Researcher: This site, on a PAS domain-containing protein from Azospirillum, combines an exposed strand edge with a helical face of small and charged side chains. How does a 77-residue minibinder satisfy both?

The target sequence is MTDALPITPSLAAPLKNRSGKHRGAWPFARGLVNILRGGRGGPPPQQPAETQVDIHRQPLRTALDWHQDMVALWRRHPTFGPGLHDDLKSTGLLPRCVILTARDGGPLCFRYIGEPTRRVFGDRWADQNIGKPHLEDVHGAYAQAIDAQYREAVEGGEPVYNHLVITGLPRPPVNYRHLLFGWSLGHRRQALLALIDS

The starting binder is MIEISKRITEPDSAGRLQTYDITFTFRDDGTVTVRRKWLNPLPGNPLPTANVIYDTRDEEGARHVRKRYNPDILGLS

Co-folded model of the target and the binder:
Amino acid sequence: MTDALPITPSLAAPLKNRSGKHRGAWPFARGLVNILRGGRGGPPPQQPAETQVDIHRQPLRTALDWHQDMVALWRRHPTFGPGLHDDLKSTGLLPRCVILTARDGGPLCFRYIGEPTRRVFGDRWADQNIGKPHLEDVHGAYAQAIDAQYREAVEGGEPVYNHLVITGLPRPPVNYRHLLFGWSLGHRRQALLALIDS
Amino acid sequence: MIEISKRITEPDSAGRLQTYDITFTFRDDGTVTVRRKWLNPLPGNPLPTANVIYDTRDEEGARHVRKRYNPDILGLS
């Protein structure tokens, strides 16, 4: 797969060192990429009906230190707007986030996909998904399970922190930590910010 | 172990109706599993199932279950 995207994740200079520790404890990056890039988006893996998404709800207090920085930022910004964006930039968190928004009662669509997620799924996947509903991801079981979590974060008024384990692939089980923050922006607008454990 | 099941039809975030069986399993060790099994799967996922596991011995986990799912669990009142 050739990455023809204009985005080069060089800004992540020390991420390999920190991701190395995470890669050691969390070898999910390669496995998740294979799942999300499942080619035709249609064929079951080698075991039909055996792909399973297990989501272990985690206490927020167990989130990583940089996740806690985002929790603090979320608490300071009850609305999703320019002030949050400025603080995400000034704290260095913006390049590490995934942002989705929904307008006029429509679906949650990817608006920004940061480096940790691009490293997991590839820049081509990321660029193909910008502007599209997340439910159009060809990995249906993953998307449906994640949609329920997104809705919980948006509707529940508090962060959602999960450890996901995906099994039944032709590869070792894939797992990662996923922290979600939601905003309701009036009657028909929603925003979601997601962090993946890098 | 106590299990409670209910069938839900509701829109997903794209406004498309989804139908799933939701099953709550309350285990003696204090964990609660909320299983969703979709009856109208997206392409490429013929029998999608997801489990969300809460540890209700942790107060945050217990609160999440009560806040998000208690009315659905009691659905009789």

Modeller: All structures and outcomes here are predictions, not measurements. Initially, the binder's fourth strand pairs with target V53, I55 and R57. Its first strand and following loop meet target D147 and R151, while its helix reaches target E158. Each variant is compared with the template, the best design so far.

Researcher: Does A50P+I53R+Y54N help, hurt or make no difference?

Modeller: It is predicted to hurt badly. The binder docks differently: its N54 takes over N51's backbone pairing with target V53 and I55, and position 53 loses its own pairing. Proline lacks a backbone NH and may disturb the strand, but the three mutations are not separated here.

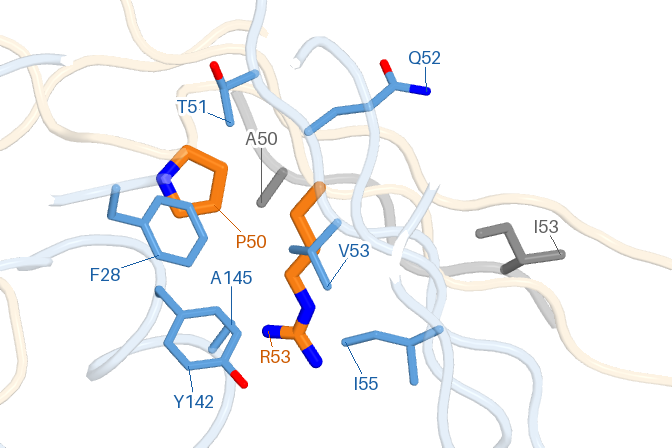
I53R and A50P near target T51, Q52, V53, I55 and A145, with the old binder laid onto the new pose (old side chains gray, new orange, target blue). In every panel, a dashed line is a polar contact in that particular model; the text goes by what most predictions agree on, which may be fewer bonds.

Researcher: Is complex formation favoured or disfavoured by I53R alone?

Modeller: Neither, in the prediction. Like isoleucine, arginine lies against target H56 and keeps the backbone hydrogen bonds to target I55 and R57. Those bonds need no particular side chain, which probably explains the tolerance.

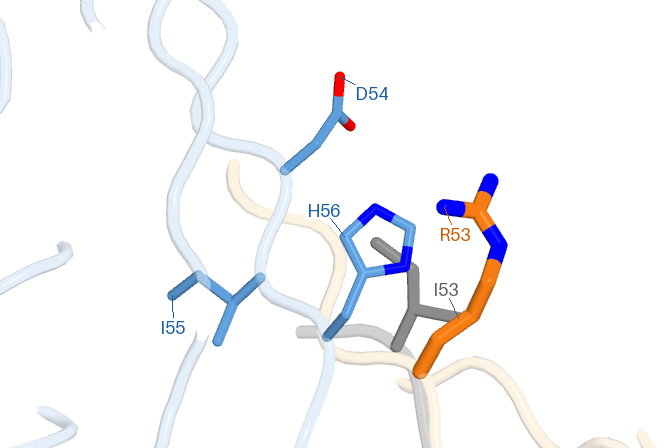
I53R beside target D54, I55 and H56.

Researcher: Should N51W+Y54K keep, gain or lose binding?

Modeller: It is likely to lose a great deal, and no reliable pose emerges. In the template, binder N51 pairs with the target strand and hydrogen-bonds to target D54, while binder Y54 rests against target R57. Tryptophan may be too bulky, or lysine may repel that arginine.

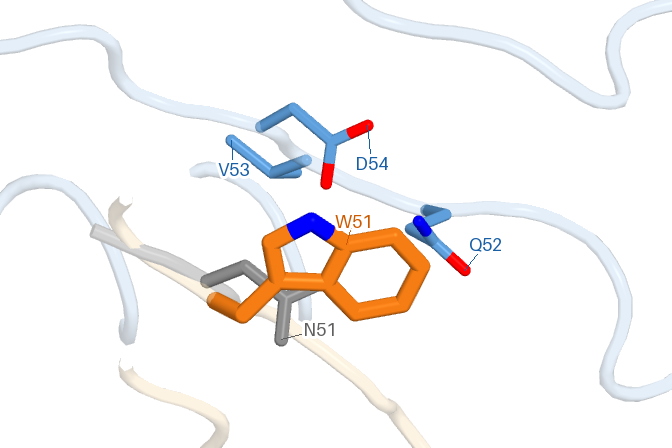
N51W near target Q52, V53 and D54, with the variant laid onto the template's pose.

Researcher: True or false: T25I+L47P would outperform the template.

Modeller: True, as modelled, and it becomes the template. Neither the second-strand position 25 nor the loop position 47 holds a steady target contact, before or after, so contacts do not explain the gain. Isoleucine suits strands and proline restricts loops, so a steadier binder is one possibility.

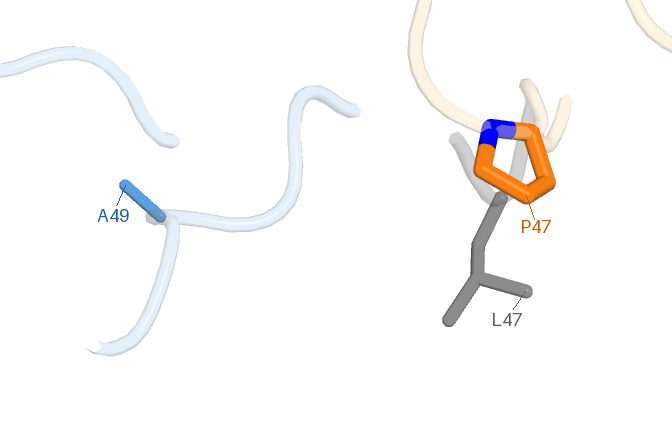
L47P near target A49.

Researcher: How would binding shift with S13R+N40Y+R63K?

Modeller: It would probably weaken sharply. The binder's loop residue S13 hydrogen-bonds to target D147; arginine gives up those bonds and, despite reaching target Q190, puts positive charge near target R151. Binder K63 loses the salt bridge to target E158, and Y40 loses a faint touch on target Q144. Any of these could contribute.

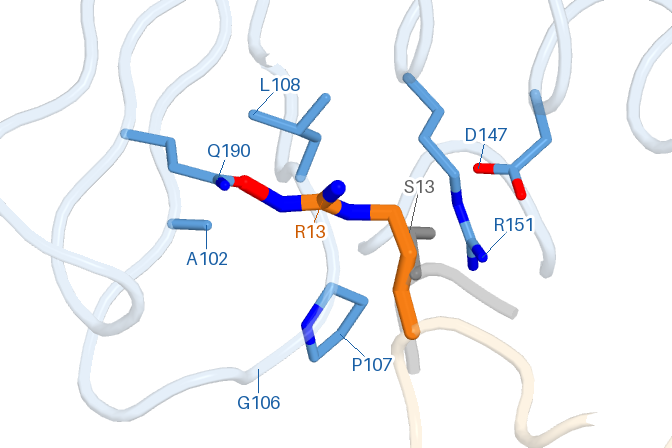
S13R among target L108, D147, R151 and Q190.

Researcher: Is D12E+I53L+K67Y beneficial, detrimental or neutral?

Modeller: Strongly detrimental by prediction, with no dependable docking. In the template, binder D12 touches target L135, I53 pairs with the target strand, and K67 bonds to target G156 and E158. Tyrosine cannot replace lysine's salt bridge, though the blame may lie elsewhere.

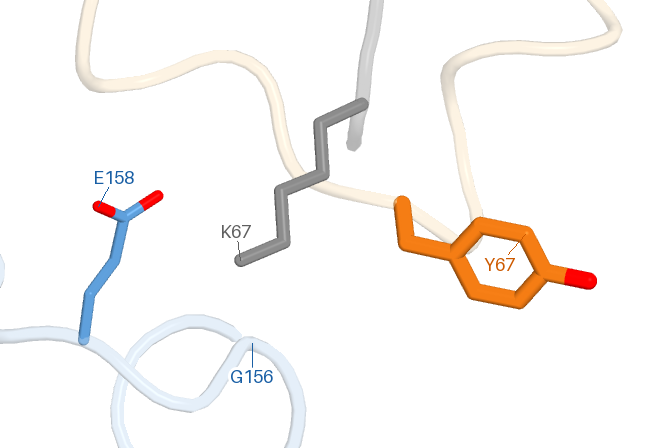
K67Y near target G156 and E158, with the variant laid onto the template's pose.

Researcher: How do you rate P48V?

Modeller: It helps in the model and is carried forward. At the start of the binder's fourth strand, proline touches target A141; valine also reaches target T51 and Q144. Binder P47 gains backbone hydrogen bonding with target T51. Valine's preference for strands plausibly lets the pairing extend.

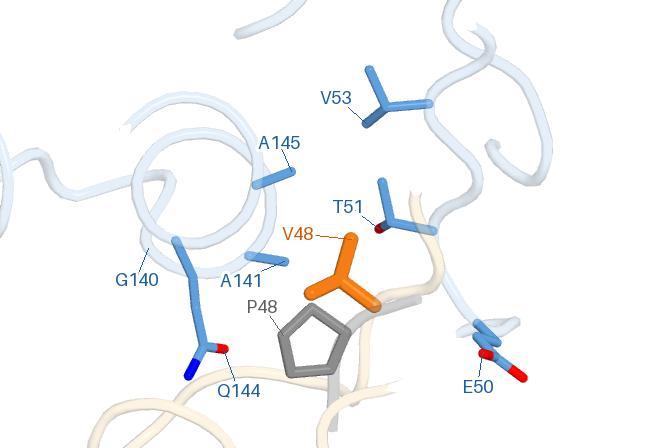
P48V among target T51, A141 and Q144.

Researcher: Does R16K+P46I+R68Q favour complex formation?

Modeller: Formation looks unaffected in the prediction. Binder position 16 stays off the interface. The loop's I46 trades target A141 for target E50 and T51, while the helix's Q68 only grazes target E152, which arginine leaned on. Gains and losses may cancel.

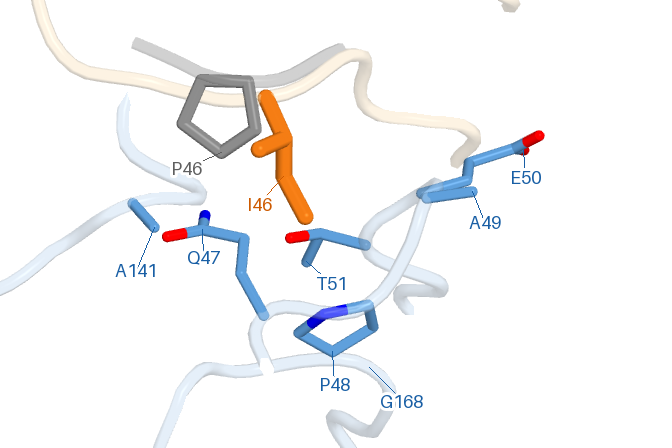
P46I near target P48, E50, T51 and A141.

Researcher: Is I53H+K67R expected to keep, gain or lose binding?

Modeller: Likely to keep it. Binder H53 preserves the strand pairing and adds a hydrogen bond to target D54. Binder R67 repeats lysine's bonds to the backbone of target G156 and to target E158, so the chemistry changes little.

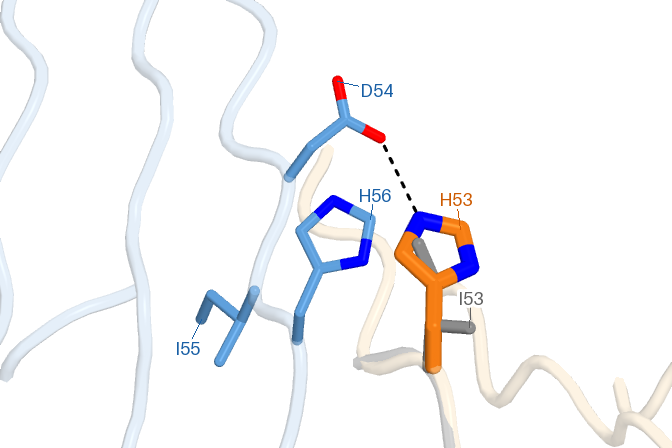
I53H beside target D54, I55 and H56.

Researcher: True or false: N45H+V48P would beat the template.

Modeller: False; they are predicted to tie. Binder H45 keeps asparagine's hydrogen bond to the backbone of target G140. Restoring proline at 48 swaps contact with target T51 for A145, and binder P47 loses its pairing. Something may compensate, perhaps histidine or the new bond from binder L42 to target Q144, so the longer pairing appears dispensable here.

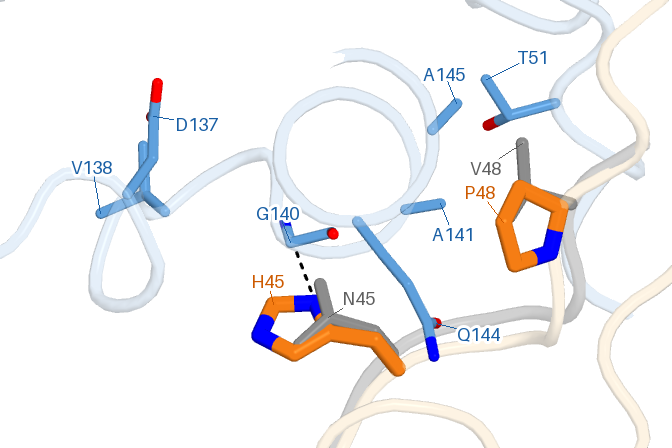
V48P and N45H near target T51, G140, A141, Q144 and A145.

Researcher: What would I53H alone do to binding?

Modeller: It would probably not shift. Histidine again keeps the backbone pairing and bonds to target D54. An exposed hydrogen bond competes with water, which may be why it adds so little.

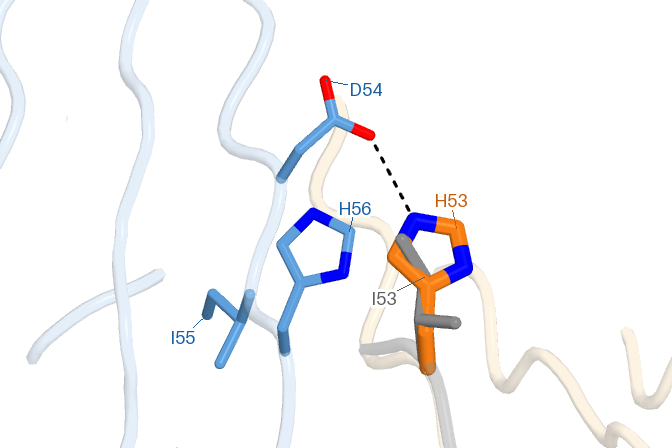
I53H alongside target D54, I55 and H56.

Researcher: Which label fits A50G+E60K: beneficial, detrimental or neutral?

Modeller: Detrimental, as computed, and the pose moves. In the binder's helix, E60 rests on target P59 and L60 and hydrogen-bonds to the latter's backbone. Lysine loses these contacts and sits near the similarly charged target R75. Glycine at 50 loses a light touch on target I55 and may also loosen the strand.

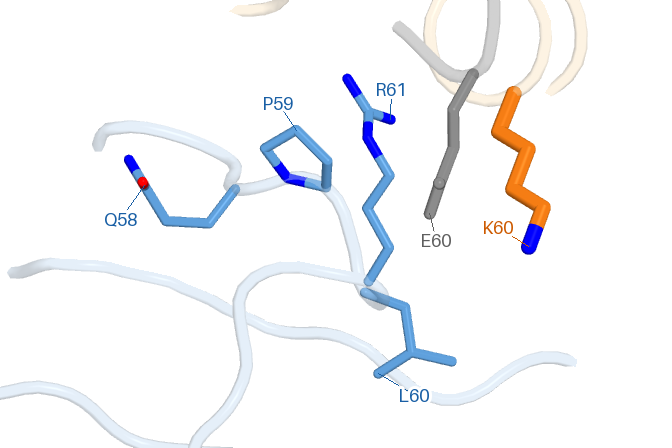
E60K near target Q58, P59, L60 and R61.

Researcher: Does K67R by itself help or hurt?

Modeller: It is predicted to be neutral. Arginine keeps the salt bridge to target E158 but drops the hydrogen bond to target G156. Either positive side chain seems adequate.

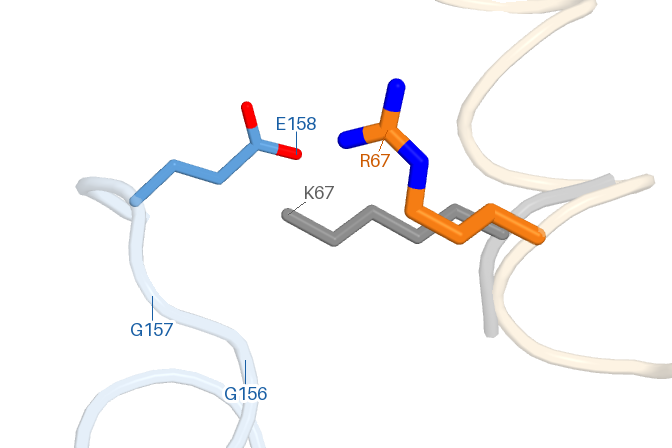
K67R near target G156, G157 and E158.

Researcher: Is the complex favoured or disfavoured by H64F?

Modeller: Neither, according to the model. This helical histidine touches target R57 and hydrogen-bonds to target E158; phenylalanine instead lies against target E158 and V160. Nonpolar contact may offset the lost bond.

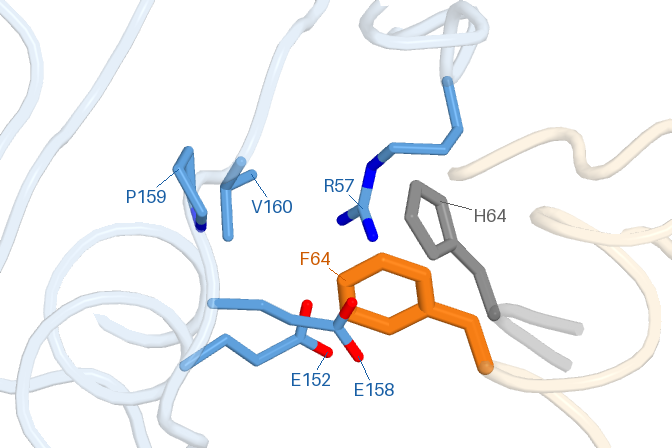
H64F among target R57, E158 and V160.

Researcher: Would E10K+R63L keep, gain or lose binding?

Modeller: It is likely to lose binding, and the binder shifts position. Two salt bridges disappear, binder E10 with target R151 and binder R63 with target E158, and neither replacement finds a steady partner. Lost charge pairing is a reasonable explanation, though each mutation's share is unknown.

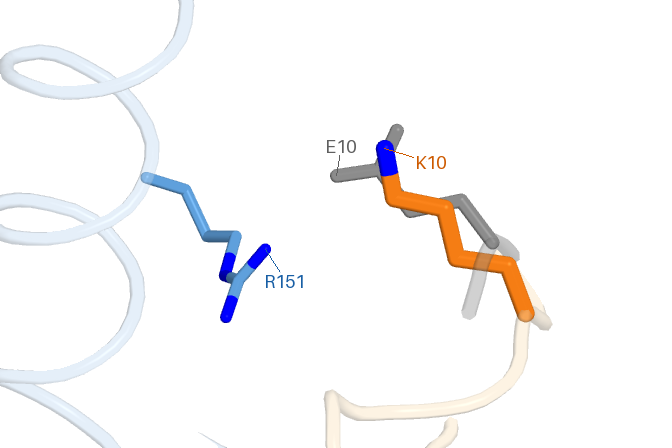
E10K near target R151.

Researcher: True or false: D12E+Y54E would outperform the template.

Modeller: False; it is predicted to fall far behind, with no trustworthy pose. Glutamate lengthens the binder side chain touching target L135 and replaces the ring lying on target R57. Every variant so far that alters D12 or Y54 fares badly, but neither position changes alone.

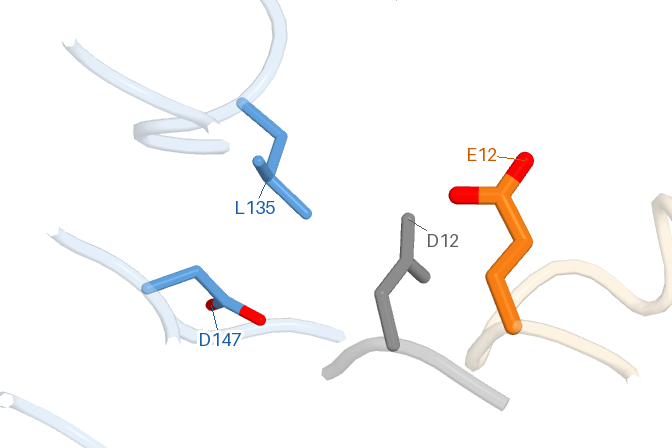
D12E near target L135 and D147, with the variant laid onto the template's pose.

Researcher: How would binding respond to Q18R+I53Y+R68I?

Modeller: It would probably stay level. Binder position 18 moves its faint contact from target R151 to Q144. Binder Y53 retains the pairing and bonds to target D54. Binder I68 scarcely reaches target E152, which now accepts hydrogen bonds from binder Y54 and H64, perhaps replacing what arginine supplied.

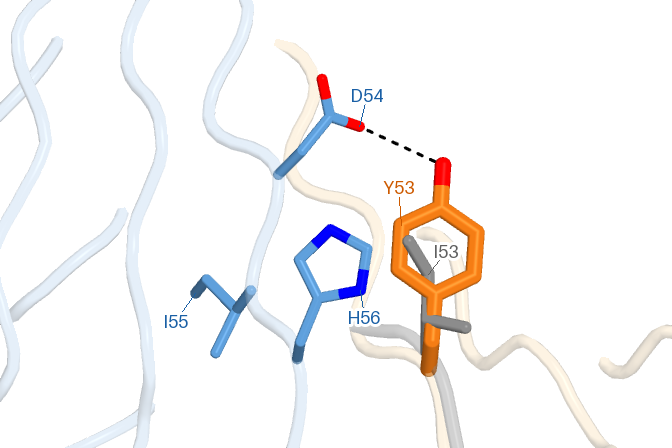
I53Y beside target D54, I55 and H56.

Researcher: Choose a label for I53H+K67R+R68I: beneficial, detrimental or neutral.

Modeller: Beneficial in the prediction, making it the template. Binder H53 keeps the pairing, and R67 rests on target G156 and E158 while bonding to both. Since I53H+K67R only ties, R68I makes the difference in this background. Removing that arginine may free target E152 for binder Y54 and H64. Yet those bonds also form in the preceding tie, so they are not the whole explanation.

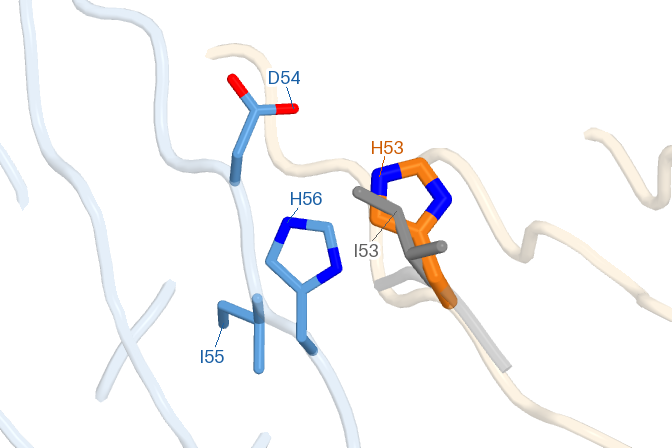
I53H next to target D54, I55 and H56.

Researcher: Which design is best overall?

Modeller: That last one, carrying T25I+L47P+P48V+I53H+K67R+R68I. It is predicted to bind far better than the start, with a confidently modelled interface.

Its sequence is MIEISKRITEPDSAGRLQTYDITFIFRDDGTVTVRRKWLNPLPGNPPVTANVHYDTRDEEGARHVRRIYNPDILGLS

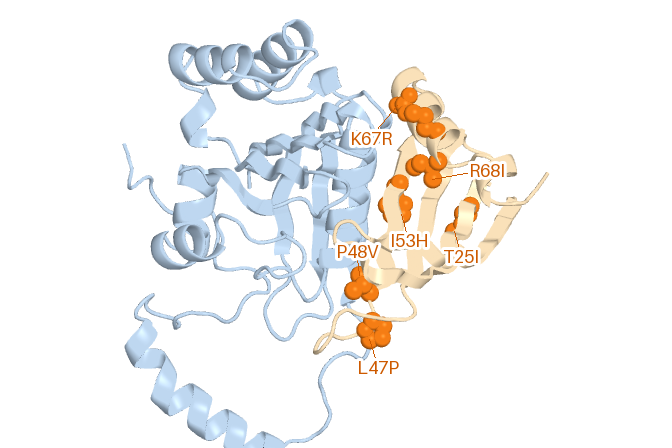
The final complex, with the target pale blue, the binder pale orange and side chains that differ from the start as orange spheres.

Researcher: What does this target want from a binder?

Modeller: The predictions favour backbone pairing from binder positions 47, 49, 51 and 53 along target T51 to R57. Valine suits binder position 48, while position 53 accepts isoleucine, arginine, histidine or tyrosine. Binder W38, which no variant changes, covers target Q144, A145 and A148.

Around that strand, they favour complementary polar groups on the binder: E10 for target R151, a small S13 for target D147, E60 for the backbone of target L60, and R63 plus lysine or arginine at 67 for target E158. Binder position 64 takes histidine or phenylalanine, and isoleucine suits 68 alongside H53 and R67. Binder I25 and P47 help as a pair, for reasons the contacts leave open.

They discourage positive charge at binder positions 10, 13 and 60, proline or glycine at 50, and replacing binder D12, N51, Y54 or R63. Those warnings all come from combined mutations, so each remains tentative.